The site on this bacterial YdhG-like domain-containing protein poses a mixed chemical problem. Aliphatic and aromatic side chains lie among lysines, arginines, carboxylates and glycine-containing loops, so an antibody Fv must cover nonpolar surface without stranding polar groups. All structures and binding effects described here are computed, and none comes from a laboratory test.

Target sequence: MERAVREYLADLPSPQKEICRKVRKIILDALPGTAEEFKLGVPWYDGRFYIVGLKDHVNVGFCIDGLTRKELAEFEGKGRLMRHIKIHALREIDHDKLVKLVQ

Starting Fv: VH: QVQLQQSGAELVRPGTSVKISCKASGYTFTSYWIGWVKQRPGHGLEWIGDISFNSGKTNYNEKFKGKATLTADTSSSTAYMQLSSLTSEDSAVYFCATVQFGLGYWGQGTTLTVSS VL: DIQMTQSSSSFSVSLGDRTTITCKASEDIDDDYAWFQQKPGNAPRLLISGNIGRQTGVPSRFSGSGSGKDYTLSITSLQTEDVATYYCQQYLNTPITFGGGTKLEIK

In silico complex, binder last:
Amino acid sequence: MERAVREYLADLPSPQKEICRKVRKIILDALPGTAEEFKLGVPWYDGRFYIVGLKDHVNVGFCIDGLTRKELAEFEGKGRLMRHIKIHALREIDHDKLVKLVQ
Amino acid sequence: QVQLQQSGAELVRPGTSVKISCKASGYTFTSYWIGWVKQRPGHGLEWIGDISFNSGKTNYNEKFKGKATLTADTSSSTAYMQLSSLTSEDSAVYFCATVQFGLGYWGQGTTLTVSS
Amino acid sequence: DIQMTQSSSSFSVSLGDRTTITCKASEDIDDDYAWFQQKPGNAPRLLISGNIGRQTGVPSRFSGSGSGKDYTLSITSLQTEDVATYYCQQYLNTPITFGGGTKLEIK
Repeated sequence: MERAVREYLADLPSPQKEICRKVRKIILDALPGTAEEFKLGVPWYDGRFYIVGLKDHVNVGFCIDGLTRKELAEFEGKGRLMRHIKIHALREIDHDKLVKLVQ
Repeated sequence: QVQLQQSGAELVRPGTSVKISCKASGYTFTSYWIGWVKQRPGHGLEWIGDISFNSGKTNYNEKFKGKATLTADTSSSTAYMQLSSLTSEDSAVYFCATVQFGLGYWGQGTTLTVSS
Repeated sequence: DIQMTQSSSSFSVSLGDRTTITCKASEDIDDDYAWFQQKPGNAPRLLISGNIGRQTGVPSRFSGSGSGKDYTLSITSLQTEDVATYYCQQYLNTPITFGGGTKLEIK
């Protein structure tokens, strides 16, 4: 784990800290050998996914460049290159949905 | 860490063309887009357009269609912007920047002076 | 095109004071905004993005807030190194557009 990622996660408030740590574990378990980097102020995975703690939720972000309209229906936001899903509490984490989305 | 290195300052005459380069290093995003911005004193920042290394797709600000042409060389990780039919209105600092959301990491800028 | 308006072109602020810089979008931009700091002779520096928050190395005295069309950059306890021009950006739609900039100066 990159030092910057460790420091980022440690500085997050609860519940964002716990949510981000759980999402991180799901991503790493689903994608063995995933490159973890700290870029644009957040943790990134394979340059395709990011996690961020925000005021009242966590975003799990996804690169959508090249996805079909059907595939885009799984995501929130209106960006042309990046979209996300929002998670407000640990109980909202849908393990299977996250695994599906990172694959 | 992501770094963008731009080519050096240019002094050129009206009616000519110039090509500015932007070399990326440490760039590991899956979506590989470089955007370009013009800055003149008193005119703020203007987005010119962006280009994908992945697909070669370009998006242009309508104001710069016909003025700017964006290309990319994936093998050298270098984006290029060509400005044609130069006038004094094209004298500015030009920046390249990474695009993931809006603009992220920026190059150092290239000063273009168009003078008779 | 989405227009971004920064109503103040400059502020004079005392060291240690709180200041805010506002930016209004011509339409709802769904939190797809960013704030940049630019000092003379340098490239703009990303401070805050609505989707990813405050960037690494940006002091915690900088914060961004807002929704819909109205967005604010807040600087608490102003320091000498914060003297710069600040730009907002929307990235919801192309063309990506910037506010006209707000220059902070020391009284």

Numbering runs sequentially along each chain rather than by an antibody scheme. Binder residues are marked VH or VL, and unmarked residues belong to the target. Each design is built on and compared with the reference, the best design up to that point.

The first design, VH Phe29Val, shrinks a CDR-H1 ring that rests against Lys39, Leu40 and Trp44. Computed binding is essentially unchanged, and the reference stays. The valine makes no lasting contact and VH Thr28 lets go of Glu37 and Lys39, but VH Trp33 and Ser52 gain contacts with Asp65, which may compensate.

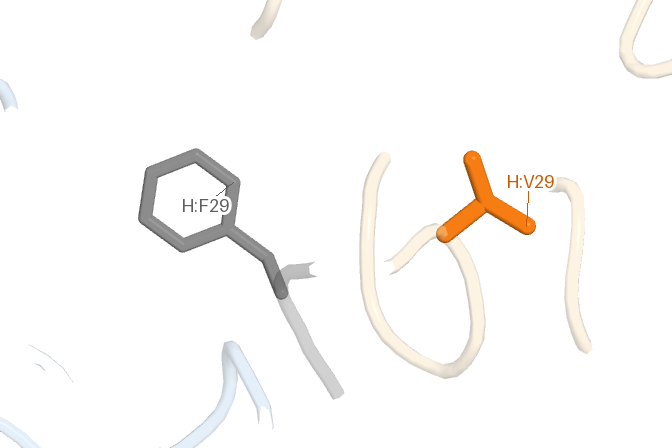
VH Phe29Val, with the old binder overlaid on the new pose and no target residue near enough to draw; close-ups show old side chains in gray, new ones in orange and target residues in blue. These views use one predicted model apiece and draw its polar contacts as dashes; the text follows the consensus of the predictions, so the two can differ.

VH Ser31Val + VH Tyr105Phe removes two hydroxyls, from a serine hydrogen-bonded to Asp65 and a CDR-H3 tyrosine that lies against Leu40 and bonds to its backbone. The pair is predicted to diminish binding. The phenylalanine still covers Leu40 and the valine grazes Arg48 and Cys63, but both hydrogen bonds disappear and VH Thr30 loses contacts with Gly47 and Arg48. Lost polar anchoring is a plausible cause.

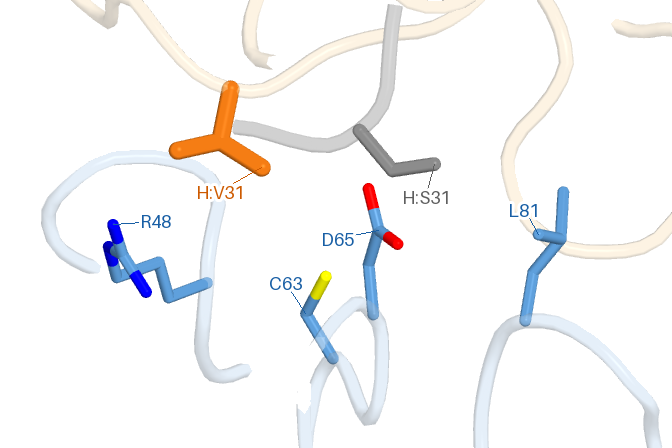
VH Ser31Val near Arg48, Cys63, Asp65 and Leu81.

VH Ser31Gly + VH Phe101Val + VL Ile52Leu alters the same Asp65 partner, a CDR-H3 ring on Trp44, Tyr50 and Met82, and a CDR-L2 residue on Leu40, Val42 and Tyr50. The design is superior by the score and becomes the reference. The glycine has no stable contact, the valine retains Trp44 and Met82, and the leucine keeps all the isoleucine's partners. New hydrogen bonds join VH Gln100 to the Gly47 backbone and the VH Gly26 backbone to Lys39. Smaller side chains may let the loops settle differently, though no single mutation can be credited.

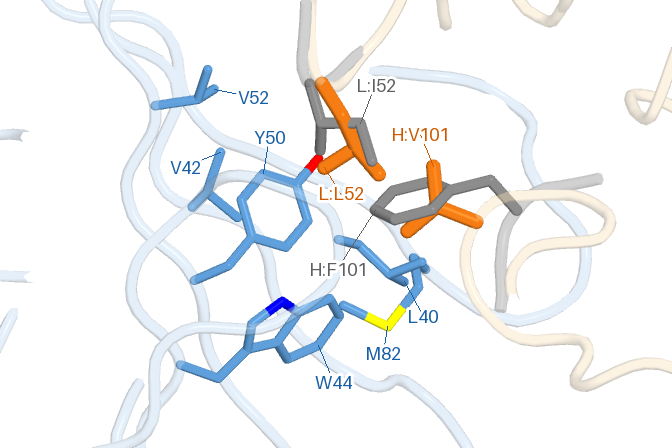
VL Ile52Leu and VH Phe101Val with Leu40, Val42, Trp44, Tyr50 and Met82.

VL Asp30Thr + VL Asp32Asn + VL Leu92Asp replaces two CDR-L1 aspartates that skim the loop from Gly77 to Gly79, and a CDR-L3 leucine lying against Lys78. Computed binding goes down. VL Asp92 forms a salt bridge with Lys78, as does VH Lys57 with Asp65, while VH Gln100 leaves Met82. These ion pairs may gain too little over solvation to repay the lost packing.

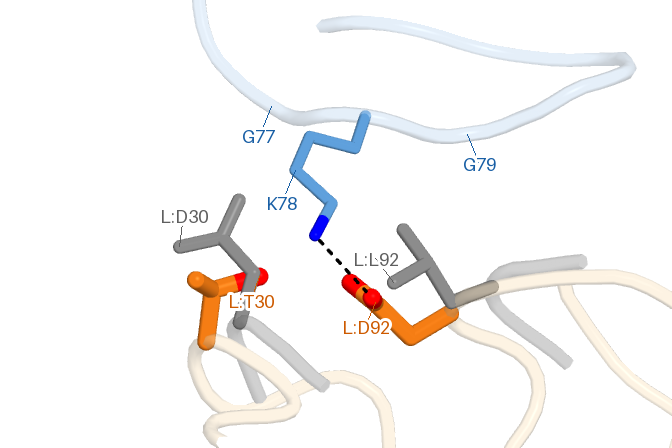
VL Leu92Asp and VL Asp30Thr beside Gly77, Lys78 and Gly79.

VH Val99Ala + VL Leu92Gln trims a CDR-H3 contact with Leu81 and again replaces the leucine on Lys78. This combination is computed to be favorable, and both mutations are carried forward. The alanine only brushes Arg80 and Leu81, whereas the glutamine keeps the Lys78 contact and adds a main-chain hydrogen bond with Arg80. The VH Thr28 backbone also bonds to Glu37, although VH Gln100 releases Gly47. A flexible, neutral polar side chain may suit this basic loop, but the alanine could contribute too.

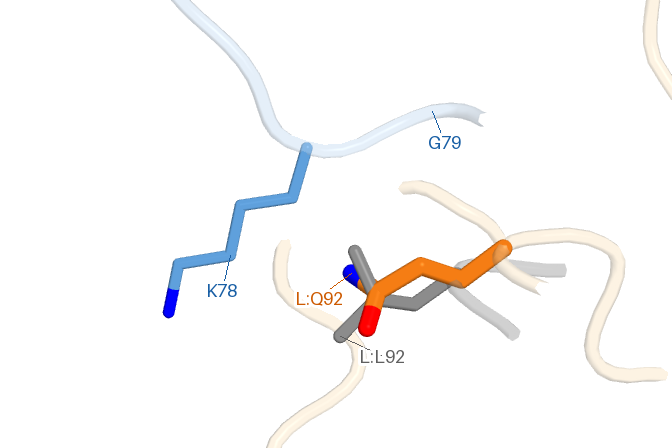
VL Leu92Gln beside Lys78 and Gly79.

VH Lys57Ser + VL Asn51Lys + VL Gln92Phe changes that glutamine, a CDR-H2 lysine just reaching Asp65, and a CDR-L2 asparagine lightly touching Tyr50, Val52 and His84. The design ranks far worse. The serine is out of contact, the new lysine makes only glancing contacts, and the phenylalanine meets Lys78 without the Arg80 backbone bond. That loss, or a charge beside largely nonpolar residues, could be responsible.

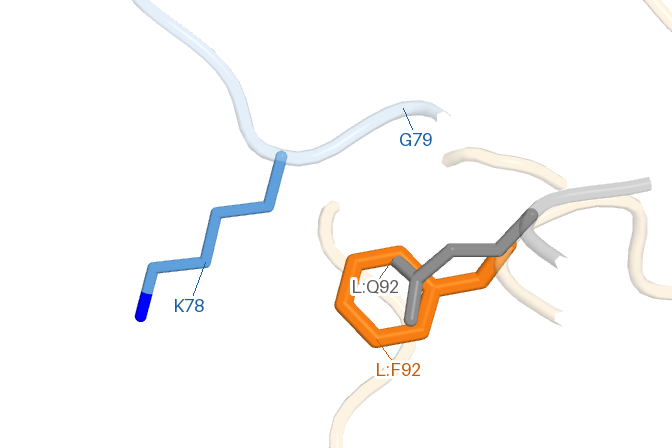
VL Gln92Phe beside Lys78 and Gly79.

VH Ser55Asn + VL Asp32Glu + VL Leu52Glu replaces a CDR-H2 serine with no regular partner, an aspartate now bonded to the Gly79 backbone, and the leucine on Leu40 and Tyr50. The set is predicted to diminish binding sharply. No reliable pose emerges, so new contacts cannot be assigned. Placing a carboxylate on a hydrophobic patch is a likely, but unisolated, cost.

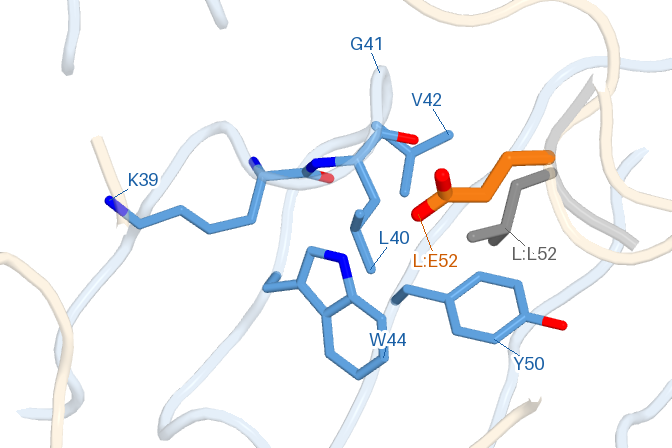
VL Leu52Glu, overlaid on the earlier design's pose, near Leu40, Val42, Trp44 and Tyr50.

VH Trp33Tyr exchanges the CDR-H1 ring that sits on Leu81. The design ranks about level with the reference and is not kept. Tyrosine makes the same contact, suggesting that either aromatic suffices.

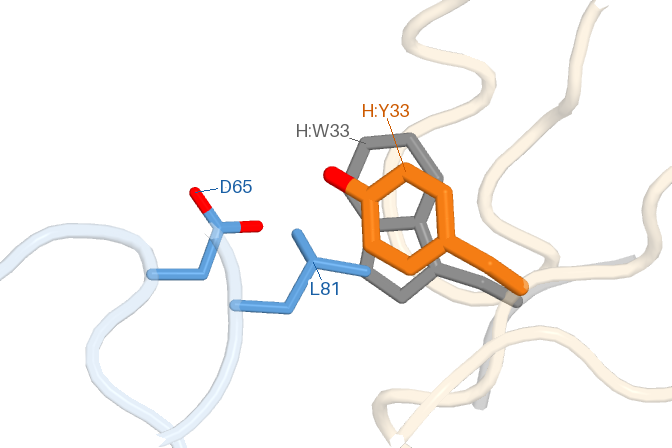
VH Trp33Tyr with Asp65 and Leu81.

VH Tyr105Ser removes the ring that covers Leu40 and bonds to its backbone. The mutation is computed to be unfavorable. Serine hardly reaches Leu40, and VH Val2 loses its contact with Lys39. A hydroxyl alone appears insufficient without the ring to position it and supply packing.

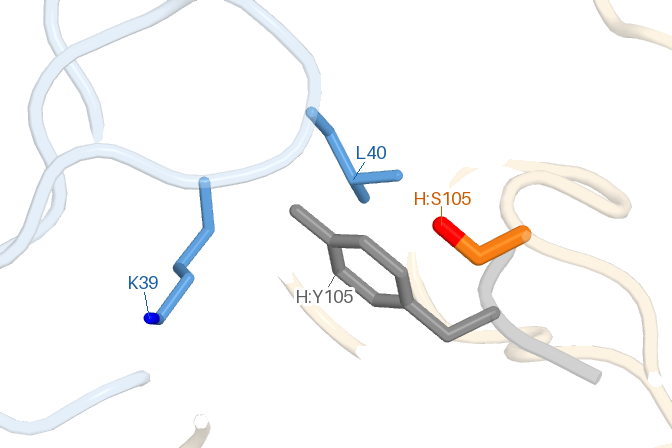
VH Tyr105Ser beside Lys39 and Leu40.

VL Asn51Tyr enlarges the residue at the fringe of Tyr50, Val52 and His84. Computed binding goes down steeply. The tyrosine rests against His84, so the contacts do not explain the drop. Since the lysine variant also belonged to a much poorer design, this position may have little room for large side chains.

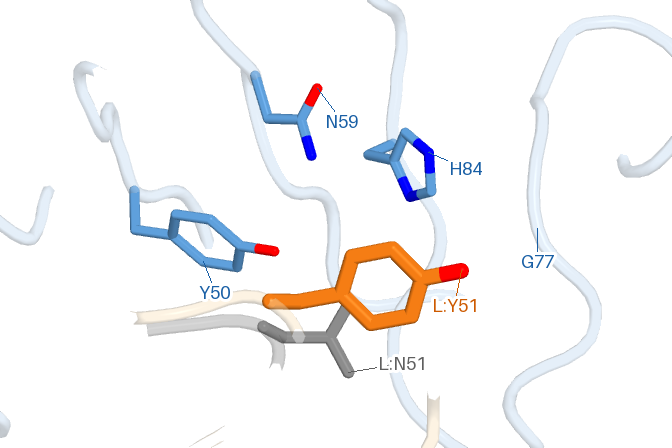
VL Asn51Tyr among Tyr50, Asn59, Gly77 and His84.

VH Gly26Met + VH Tyr105Trp + VL Ile96Gln alters the CDR-H1 glycine bonded to Lys39, the tyrosine on Leu40, and a CDR-L3 isoleucine against Arg80. The result is far inferior by the score. Methionine makes no persistent contact, tryptophan covers Lys39 and Leu40 without the hydrogen bond, and glutamine scarcely meets Arg80. The backbone bonds from VH Thr28 to Glu37 and VL Gln92 to Arg80 also vanish, suggesting disruption across the interface.

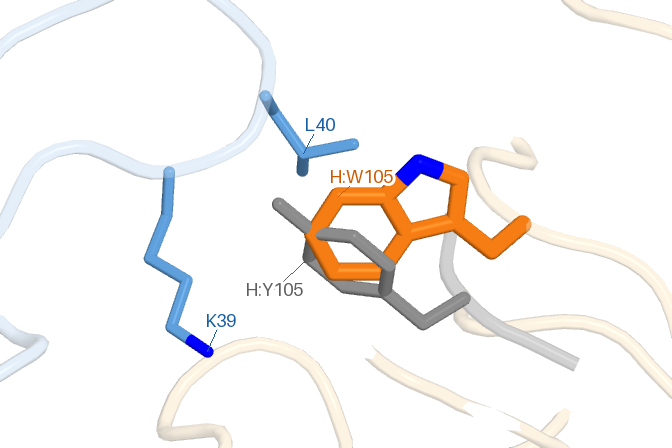
VH Tyr105Trp beside Lys39 and Leu40.

VL Leu52Ile + VL Gln92Leu restores two starting residues, replacing the leucine on Leu40 and Tyr50 and the glutamine that engages Lys78 and Arg80. The design ranks much worse. Both positions keep their packing partners, but the Arg80 backbone bond is lost, along with the VH Gly26 bond to Lys39 and the VH Val101 contact with Trp44. Gains at Glu37, Phe38 and Lys78 apparently do not compensate. At least one of the two adopted residues therefore matters in this background.

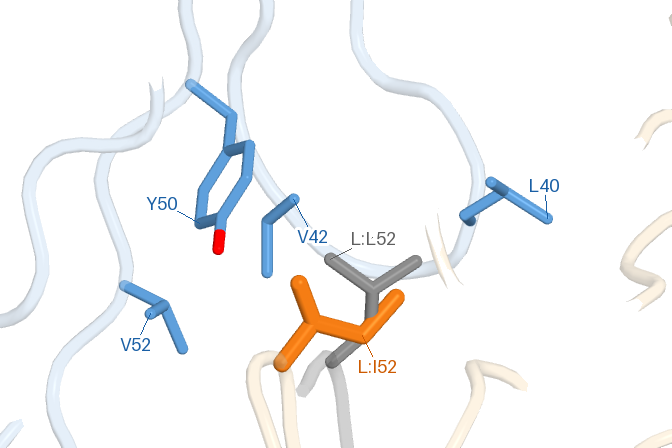
VL Leu52Ile with Leu40, Val42, Tyr50 and Val52.

VH Gly31Ser + VH Tyr105Gly returns serine to a position without steady contacts and deletes the side chain holding Leu40. Predicted binding falls. The serine skims Asp46, Gly47 and Arg48 without recovering Asp65, the glycine is almost clear of Leu40, and backbone bonds to Glu37, Lys39 and Arg80 disappear. The missing tyrosine is a likely contributor, given the effect of VH Tyr105Ser alone.

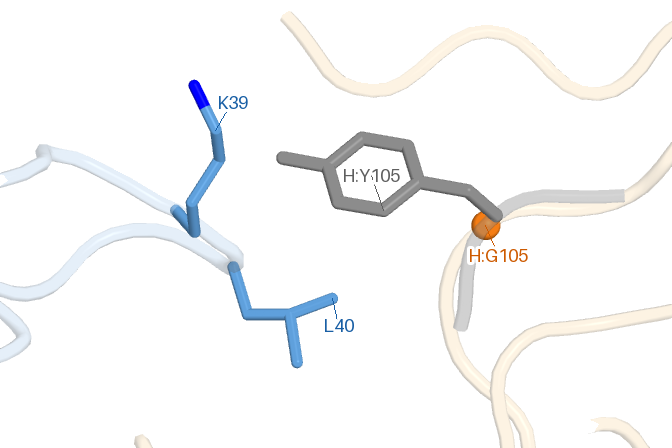
VH Tyr105Gly beside Lys39 and Leu40.

VH Thr30Asp + VL Asp30Glu changes a CDR-H1 threonine against Arg48 and an aspartate just touching Gly77. The pair is computed to be neutral and is not adopted. The new aspartate does not engage Arg48 and VH Thr28 loses its backbone bond to Glu37, while the glutamate reaches Lys78. These changes may cancel, and neither acid forms a salt bridge.

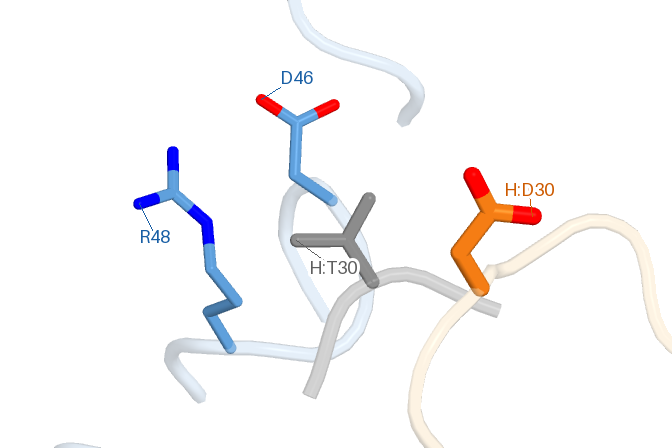
VH Thr30Asp near Asp46 and Arg48.

VH Thr30Glu + VL Leu52Val + VL Gln92Tyr replaces the threonine on Arg48, the leucine on Leu40 and Tyr50, and the glutamine at Lys78 and Arg80. It is computed to be strongly unfavorable. The model cannot place this Fv with confidence, so the cause is uncertain, although changing VL Leu52 and Gln92 together was also costly earlier.

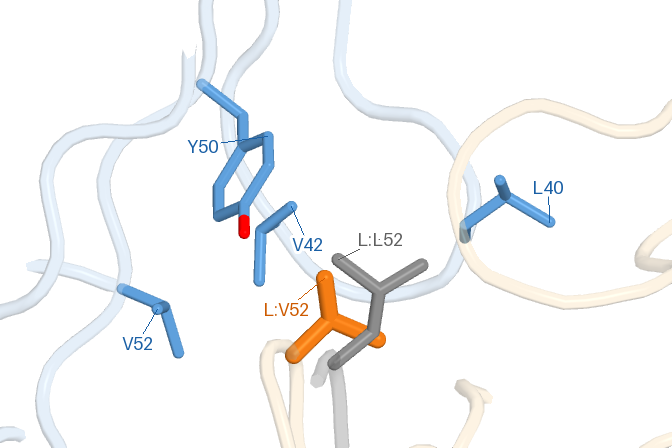
VL Leu52Val with Leu40, Val42, Tyr50 and Val52.

VH Gly26Ala + VL Tyr91Ile modifies the glycine bonded to Lys39 and a CDR-L3 tyrosine in marginal contact with Arg80. Computed binding drops markedly. Neither new residue holds a target contact, and the backbone bonds of VH Thr28 to Glu37 and VL Gln92 to Arg80 are lost. Each original residue may help shape its loop, an inference that fits the losses at nearby positions.

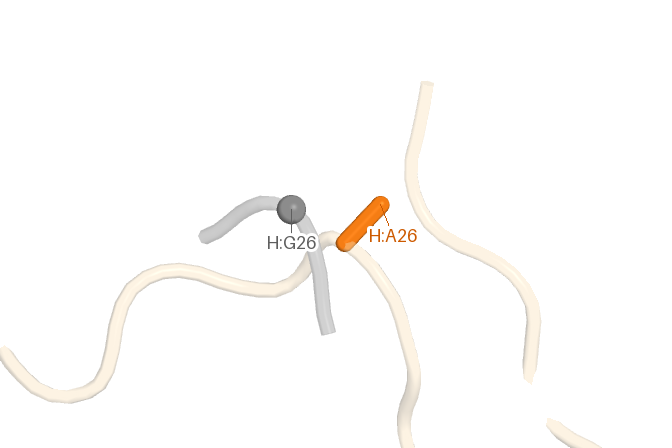
VH Gly26Ala, with no target residue near enough to draw.

VH Tyr32Asp puts an acid at a CDR-H1 position that has no consistent target contact. It is predicted to boost binding, and the design becomes the reference. The aspartate only grazes Lys39, but VH Tyr105 now lies against that lysine and VH Gln100 regains the Gly47 backbone, while VH Val2 and Gly26 release Lys39. Charge complementarity or the removal of bulk may favor this arrangement, although no salt bridge appears.

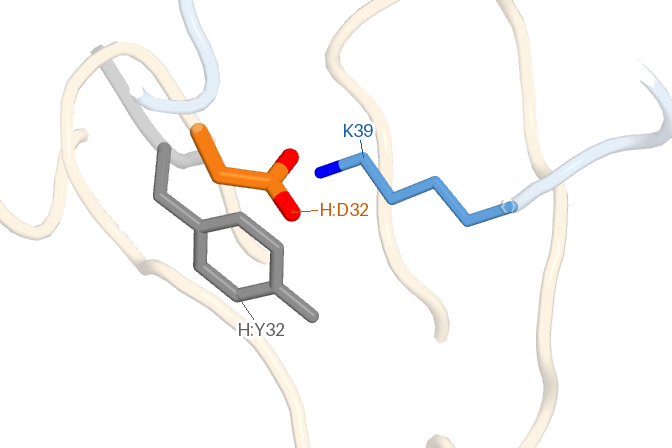
VH Tyr32Asp near Lys39.

VH Trp33Tyr, applied to this new reference, again replaces the tryptophan on Leu81. The two are comparable by the score, so tryptophan stays. Tyrosine keeps Leu81 and adds a hydrogen bond to Asp65, which may do little more than replace a bond to water.

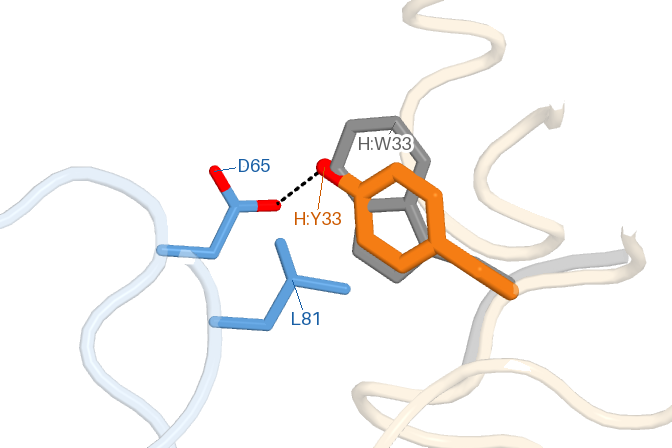
VH Trp33Tyr in this background, with Asp65 and Leu81.

The best design overall carries VH Ser31Gly + VH Tyr32Asp + VH Val99Ala + VH Phe101Val + VL Ile52Leu + VL Leu92Gln. It ranks far better than the start, and its interface is predicted with confidence.

Final Fv: VH: QVQLQQSGAELVRPGTSVKISCKASGYTFTGDWIGWVKQRPGHGLEWIGDISFNSGKTNYNEKFKGKATLTADTSSSTAYMQLSSLTSEDSAVYFCATAQVGLGYWGQGTTLTVSS VL: DIQMTQSSSSFSVSLGDRTTITCKASEDIDDDYAWFQQKPGNAPRLLISGNLGRQTGVPSRFSGSGSGKDYTLSITSLQTEDVATYYCQQYQNTPITFGGGTKLEIK

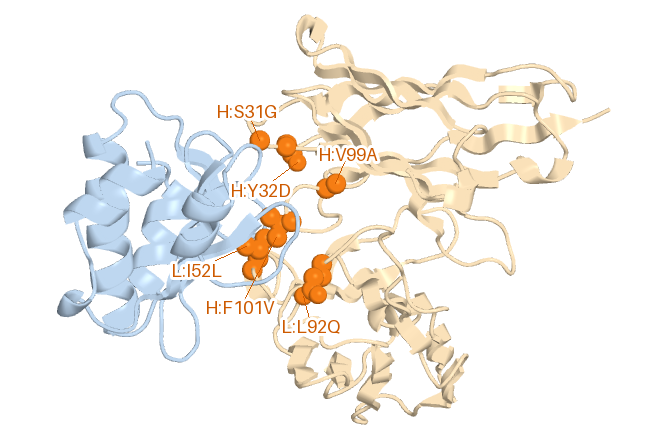
The final complex, with the target in pale blue, the binder in pale orange and side chains that differ from the start as orange spheres.

The predictions favor nonpolar cover of this target combined with hydrogen bonds to its backbone. Leu40 is central, calling for tyrosine at VH 105 to provide both, supported by VL Gln55 and by a leucine at VL 52 that also meets Tyr50. VH Gln100 and Val101 cover Trp44, with the glutamine also reaching Met82 and the Gly47 backbone, while Leu81 accepts either tryptophan or tyrosine at VH 33. The basic loop is held by a neutral glutamine at VL 92, VL Thr94 and the VH Asp50 salt bridge to Arg80. VH Thr28 bonds to Glu37, and aspartate is preferred to tyrosine at VH 32 near Lys39.

The predictions disfavor shrinking VH Tyr105 and placing a bulky ring at VL 51. With less certainty, because these mutations came in groups, they also argue against replacing VH Gly26, VL Leu52, VL Tyr91 or VL Gln92. An added salt bridge or side-chain hydrogen bond is not in itself enough to raise computed binding.